Engineer: The target is small ubiquitin-related modifier (SUMO): MADEKPKESVKTENDHINLKVAGQDGSVVQFKIKRHTPLNKLMKAYCERQGLTMRQIRFRFDGQPINETDTPAQLEMEDEDTIDVFQQQTGGLM

The starting design is an 89-residue minibinder: NPLIFNEELVRSPEDAIRGFWRIVMRAKSEEELELVEEQIEEAAELAKEFAKSKRELRALIFRYSYYMQEYGASREQRKVFRRFARAVQ

Computed backbone of the complex, before any changes:
């Protein structure tokens, strides 16, 4: 009965990755995002949840700044990878 | 062997994390990194055994992940450390 779903099988395989966003203090917030969605969406959601603005913090993966259009797929992120958050130096980044 | 995790020296979660970080940084070839990678679970479990909280482990992992970049780790070394980081967290 379920063997008539070729499009759904392809669609469900591609796409979601769990990512952690970690602060210097050991705090972690977890997000689920599609591998091809710009990480800008995650970064904005993090800021909204934490009561921060994008100006106040920087996001890095694998030691590199994350650009607004980067996707998990482009950065070769794996499930349960961590994005690091730093305070912006001009605005108090330590 | 300088690529073998030395659990006898571990007295804190940082000792375990730093100890694993060191053998990752010493590994110079794909074969050496595979040997180090096989030790991820042992080192991660020891770090968790000594830790007072998950927050402590996450703060330490944040610091040593930053050191990977600061000390010029290769892409392959960074991949191994990220797998360790996932196992610890």
């Amino acid at each position: 009965m379920a063997d008539e779903k070729p499009k759904e099988s392809v669609k469900t395989e591609n796409d979601h990755i769990n990512l952690k966003v970690a602060g210097q203090d050991g705090s972690v917030v977890q997000f689920k995002i599609k591998r091809h969605t710009p990480l800008n969406k995650l970064m904005k959601a993090y800021c909204e949840r934490q009561g921060l603005t994008m100006r106040q913090i920087r996001f890095r993966f694998d030691g590199q700044p994350i650009n607004e259009t980067d996707t998990p797929a482009q950065l070769e992120m794996e499930d349960e990878d961590t994005i690091d958050v730093f305070q912006q130096q001009t605005g108090g980044l330590m | 062997n300088p690529l073998i995790f030395n659990e006898e020296l571990v007295r804190s979660p940082e000792d375990a994390i730093r100890g694993f970080w060191r053998i990752v940084m010493r590994a110079k070839s794909e074969e050496e990194l595979e040997l180090v990678e096989e030790q991820i679970e042992e080192a991660a479990e020891l770090a968790k055994e000594f830790a007072k909280s998950k927050r402590e482990l996450r703060a330490l992992i944040f610091r040593y992940s930053y050191y990977m970049q600061e000390y010029g780790a290769s892409r392959e070394q960074r991949k191994v450390f990220r797998r360790f980081a996932r196992a610890v967290q």

Where do they meet?

Analyst: Binder helix 3 lies against the target's strands, around A22 to V28 and D84 to F86. Helix 4 faces acidic loops carrying D62, E76, E78 and D81. All structures and binding effects here come from computation, not measurement.

Engineer: Taking the starting design as the incumbent, what does R55N+R78P+R82A do?

Analyst: These binder arginines form salt bridges: R55 with target D25, R78 with D62, and R82 with D62 and D81. Predicted binding is weaker, and the variant has no reliable placement. Lost charge pairing is a plausible cause, though proline may also disrupt helix 4.

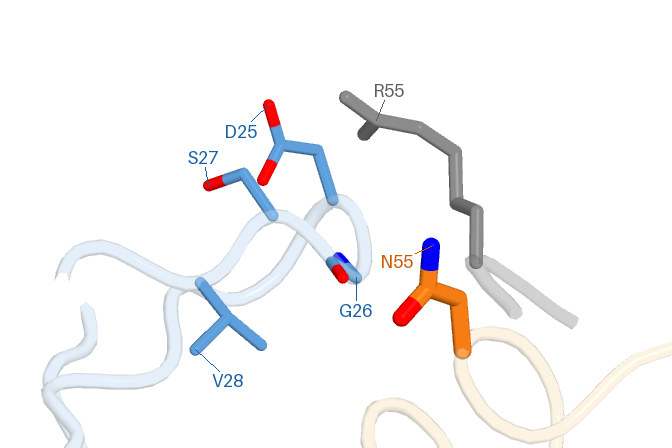
R55N beside target D25, G26, S27 and V28, with the old side chain gray, the new one orange and target residues blue. These views use one predicted model apiece and draw its polar contacts as dashes; the text follows the consensus of the predictions, so the two can differ.

Engineer: What about R55W+Q89L?

Analyst: Besides pairing with target D25, R55 hydrogen-bonds to its backbone and rests against G26 and S27. The binder's terminal Q89 grazes target K20 and T82. The modelled interaction gets weaker, and its geometry is uncertain. Tryptophan cannot replace the salt bridge, which may matter, but either swap could be responsible.

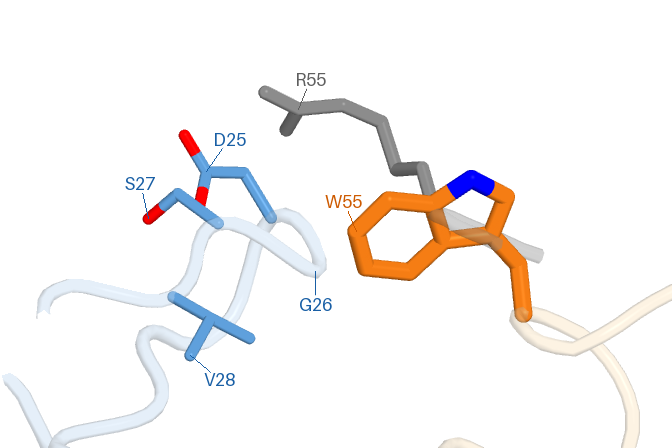
R55W near target D25, G26, S27 and V28.

Engineer: And R82K+R83E, in helix 4?

Analyst: R82 lies against target F61 while bridging D62 and D81; R83 has no steady partner. Predicted binding is reduced, with no trustworthy pose. Lysine keeps the charge but may not span the acids as arginine's broad tip does, and glutamate adds negative charge near an acidic surface.

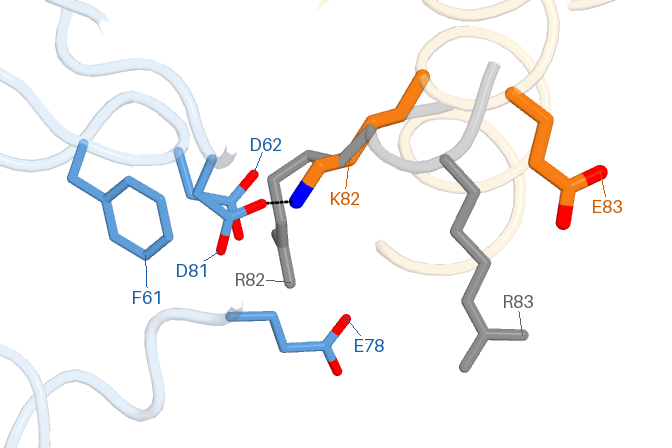
R82K+R83E with target F61, D62, E78 and D81.

Engineer: How does R75K+R86K compare?

Analyst: In helix 4, R75 pairs with target E76, while R86 pairs with E78 and D81 and touches E80. Predicted binding is essentially unchanged, so the incumbent stays. K86 keeps its salt bridges, K75 only brushes E76, and binder R82 loses contact with target F61. Positive charge seems sufficient at 86, and the bridge from 75 looks dispensable here.

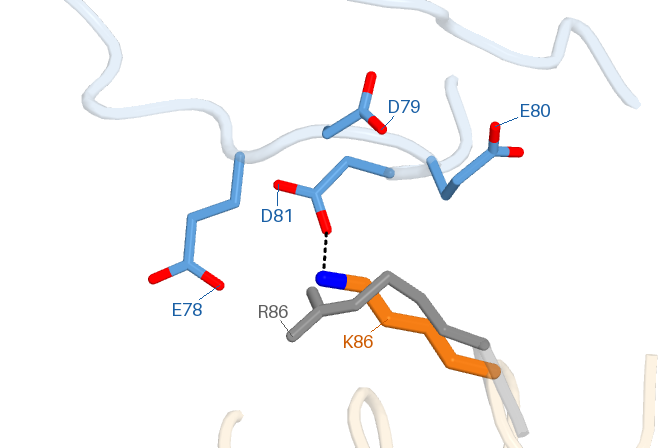
R86K beside target E78, D79, E80 and D81.

Engineer: What happens with Q39N+F62R+K79R?

Analyst: Binder Q39 and K79 make no lasting target contact, but F62, in helix 3, covers target A22, G23, Q24, D84, V85 and F86. This variant is inferior by the score and cannot be placed with confidence. Burying a charge where the aromatic ring sits is the likeliest problem, although that swap is not isolated.

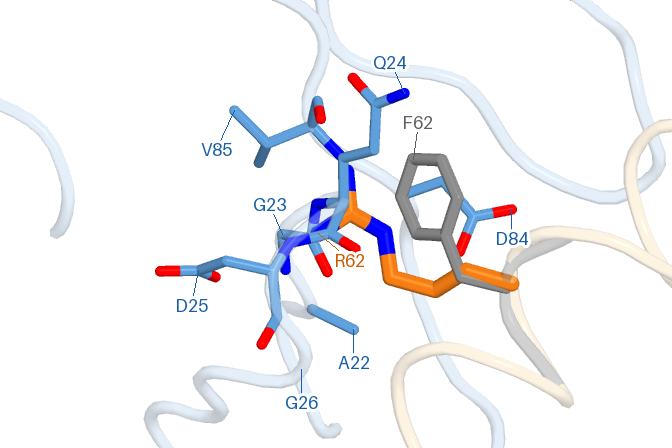
F62R, laid onto the earlier design's pose, near target A22, G23, Q24, D84 and V85.

Engineer: And A59L+R82G+R83Y?

Analyst: A59, in helix 3, skims target Q24, D25 and G26. R82 bridges D62 and D81, and R83 has no regular contact. The combination is predicted to weaken binding, leaving no dependable pose. Glycine removes the bridging side chain and may loosen helix 4, which could mask whatever leucine does.

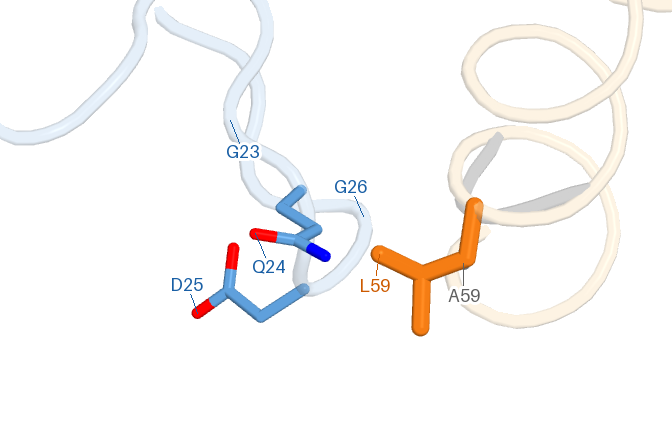
A59L, overlaid on the earlier design's pose, beside target G23 to G26.

Engineer: What does Y66F+R86M give?

Analyst: Binder Y66 leans on target F86, and binder R86 pairs with target E78 and D81. Predicted binding is weaker, and the new contacts are unclear. Since lysine is tolerated at 86, losing the charge is a reasonable suspect, though the missing tyrosine hydroxyl cannot be excluded.

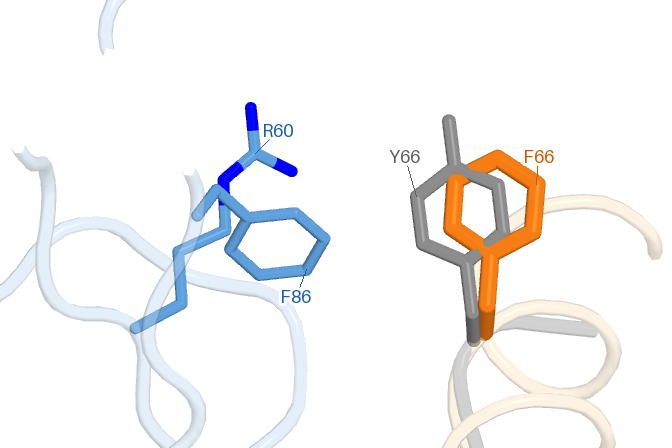
Y66F, set onto the earlier design's pose, with target R60 and F86.

Engineer: How about R55S+Q69F+R82K?

Analyst: R55 pairs with target D25, Q69 in helix 3 hydrogen-bonds to the G63 backbone, and R82 bridges D62 and D81. The modelled interaction gets weaker, without a settled arrangement. Serine lacks the charge, phenylalanine cannot make that hydrogen bond, and lysine has a narrower tip, so each could contribute.

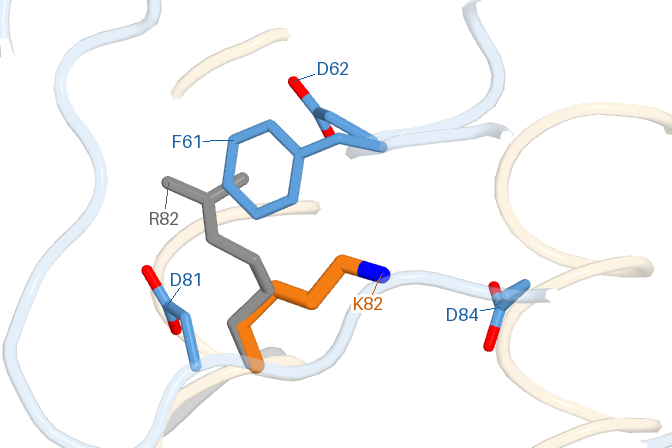
R82K, laid onto the earlier design's pose, near target F61, D62, D81 and D84.

Engineer: What about A59I+S65R?

Analyst: Both small helix 3 residues scarcely reach the target, A59 near Q24 to G26 and S65 near D84. Predicted binding is much stronger, and this becomes the incumbent. I59 rests against target D25, while R65 lies on T82 and forms a salt bridge with D84. Binder R58 gains a hydrogen bond to the target's G26 backbone, though R55 leaves S27. The longer side chains probably fill unused space, but their shares cannot be separated.

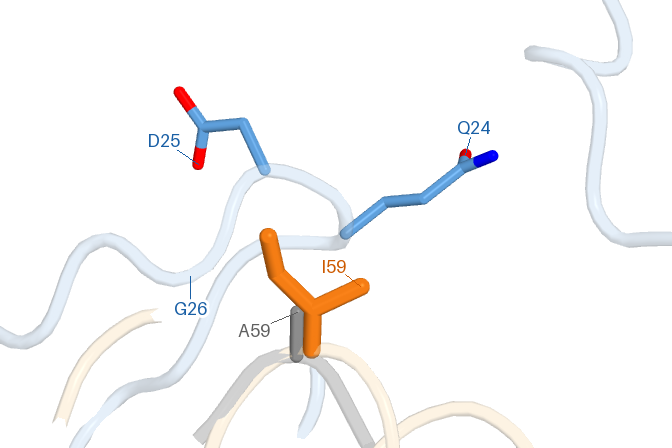
A59I beside target Q24, D25 and G26.

Engineer: From there, what does F62V+R65H do?

Analyst: F62 spans the target patch around A22 and V85, and R65 engages T82 and D84. Predicted binding is sharply reduced, and no credible pose emerges. Valine probably covers too little surface, while histidine is shorter than arginine and mostly neutral.

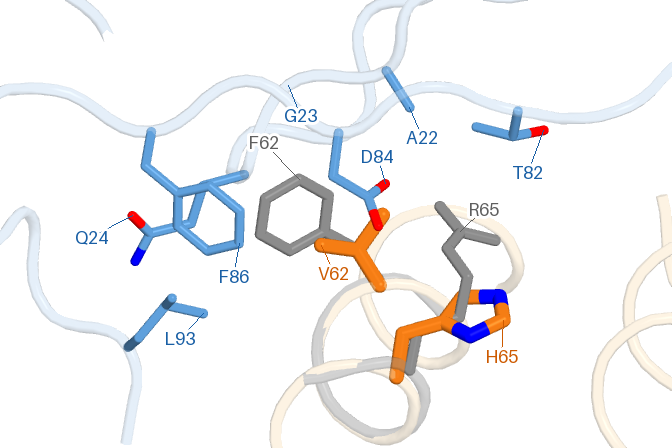
F62V+R65H, overlaid on the earlier design's pose, near target A22, Q24, T82, D84 and F86.

Engineer: And Q69T+R82H?

Analyst: Q69 now simply rests on target G63, and R82 contacts F61 and bridges D62 and D81. The variant is far inferior by the score. T69 still meets G63, but H82 only grazes D81. Binder R58 and R65 lose their packing against target V28 and T82, and R86 loses its bridge to E78. This suggests that R82 helps seat the wider interface.

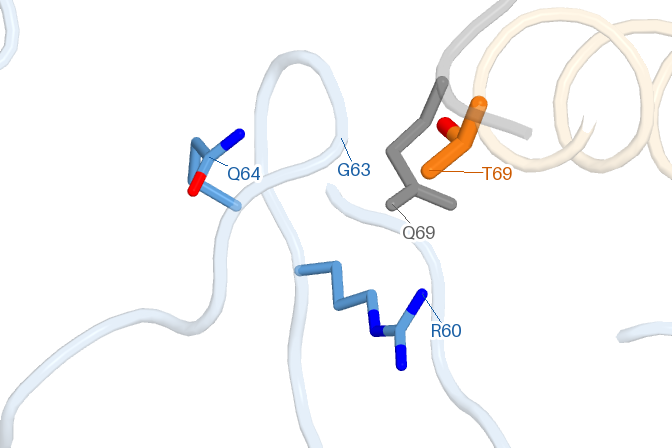
Q69T with target R60, G63 and Q64.

Engineer: How does F62W+Q69G fare?

Analyst: F62 covers target A22 to Q24 and D84 to F86, and Q69 touches G63. Predicted binding is improved, so both swaps join the incumbent. W62 keeps the packing and adds hydrogen bonds to the backbone of target A22 and V85, while G69 just brushes G63 and Q64.

Binder Y66 and E70 pick up target R60, by packing and a salt bridge respectively. R78 trades its D62 bridge for contact with Q64, and R58 and R86 lose some packing. Tryptophan's broad ring and NH group plausibly suit this patch of accessible backbone, although glycine's part is unresolved.

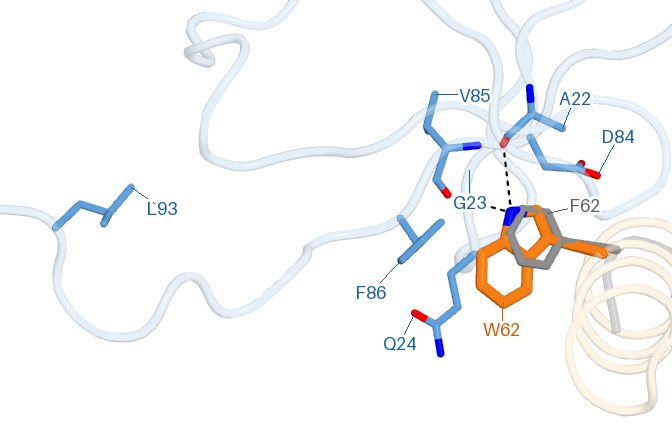
F62W among target A22, G23, Q24, D84, V85 and F86.

Engineer: What happens with R65M+R75Y?

Analyst: R65 lies against target T82 and D84, pairing with the latter, and R75 pairs with E76. The modelled interaction gets much weaker. M65 contacts target D62 instead, and Y75 hydrogen-bonds to E76. Because the earlier lysine variant gives up the bridge from 75 without evident cost, the lost D84 pairing is the likelier cause.

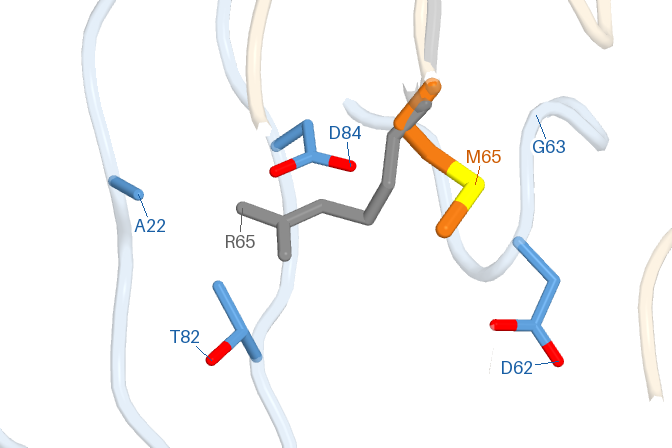
R65M near target A22, D62, G63, T82 and D84.

Engineer: And W62R+R65N?

Analyst: W62 covers the strand patch and bonds to the backbone of target A22 and V85, while R65 pairs with D84. These swaps are predicted to weaken binding greatly, and the placement becomes uncertain. An arginine at 62 apparently cannot make up for removing both the ring there and the charge at 65.

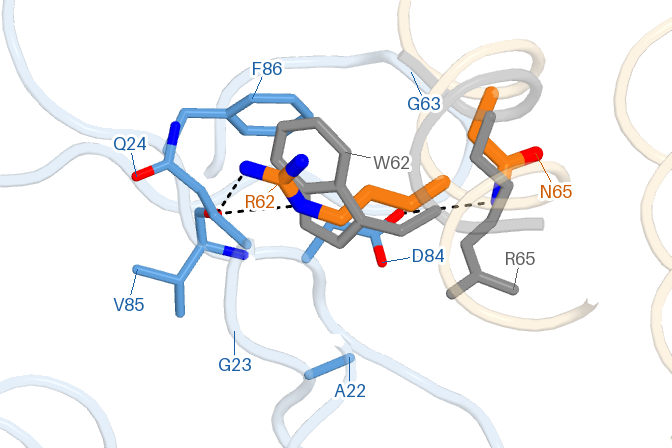
W62R+R65N with target A22 to Q24, G63 and D84 to F86.

Engineer: What about K52L+I61L+Y66Q?

Analyst: Binder K52, in a loop, and I61, in helix 3, have no steady target contact; Y66 rests against target R60 and F86. Predicted binding is stronger, making this the incumbent. Q66 keeps the F86 contact and hydrogen-bonds to R60 and D84. Binder R58 and I59 gain packing against target G26, and R65 forms a backbone-to-backbone hydrogen bond with G63. The E70 bridge to R60 and the R78 contact with Q64 disappear.

Glutamine's amide can both donate and accept hydrogen bonds, which may suit a spot between a base and an acid. Neither leucine engages the target, though indirect effects remain possible.

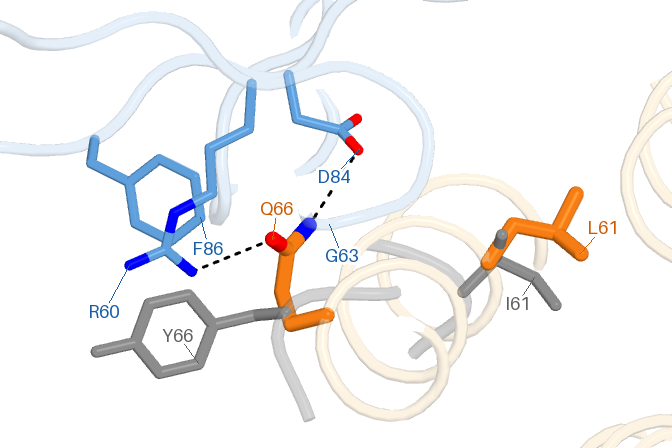
Y66Q+I61L with target R60, G63, D84 and F86.

Engineer: How does W62T+R65N compare?

Analyst: W62 holds the strand patch, and R65 engages target G63, T82 and D84. Predicted binding is far weaker. Both new residues hydrogen-bond to D84, and T62 touches D84 and F86, but its reach no longer includes A22 to Q24. Binder R82 gains packing against target D81, yet R55 loses its D25 salt bridge, and R58 and Q66 lose hydrogen bonds to G26 and D84. Small polar groups seem a poor substitute for broad packing and charge pairing.

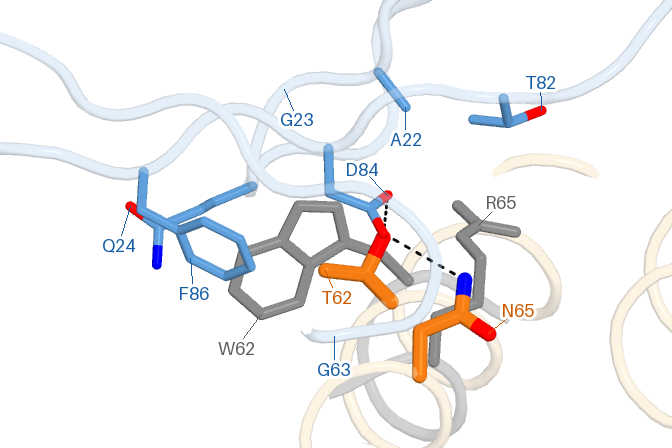
W62T+R65N near target A22 to Q24, G63, T82, D84 and F86.

Engineer: Which design comes out best overall?

Analyst: The incumbent carrying K52L+A59I+I61L+F62W+S65R+Y66Q+Q69G. Its predicted binding is much stronger than the starting design's, and its interface is modelled with confidence. Its sequence is: NPLIFNEELVRSPEDAIRGFWRIVMRAKSEEELELVEEQIEEAAELAKEFALSKRELRILLWRYRQYMGEYGASREQRKVFRRFARAVQ

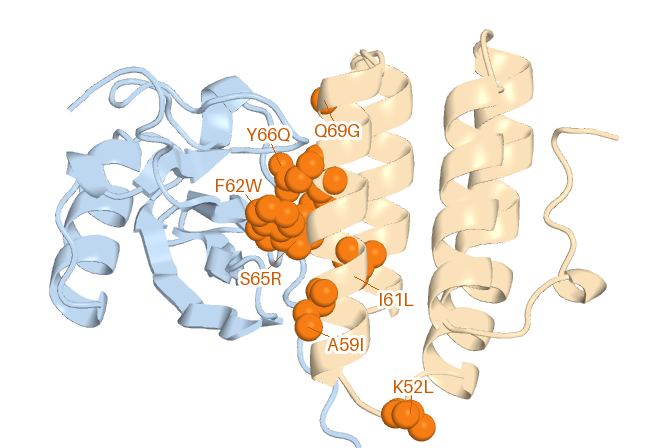
The whole final complex, with the target pale blue, the binder pale orange and side chains that differ from the start as orange spheres.

Engineer: So what does this target want from a binder?

Analyst: On helix 3, the predictions favor a large aromatic at 62, with tryptophan able to bond to the target's backbone, and arginine at 65 to pair with target D84. Around them, they favor isoleucine at 59 against D25 and G26, and glutamine at 66 between R60 and D84. Binder R55 and R58 hold the target's D25 to V28 stretch.

On helix 4, they favor positive side chains facing the acidic loops, especially arginine at 82 for target D62 and D81. Binder R78 also pairs with D62, R75 and K79 with E76, and R86 with E78 and D81. Lysine appears acceptable at 75 and 86.

They disfavor small or charged residues at 62, shorter or neutral ones at 65 and 82, and losing the charge at 55 or 86. Every variant combines swaps, so these preferences for individual positions remain inferences.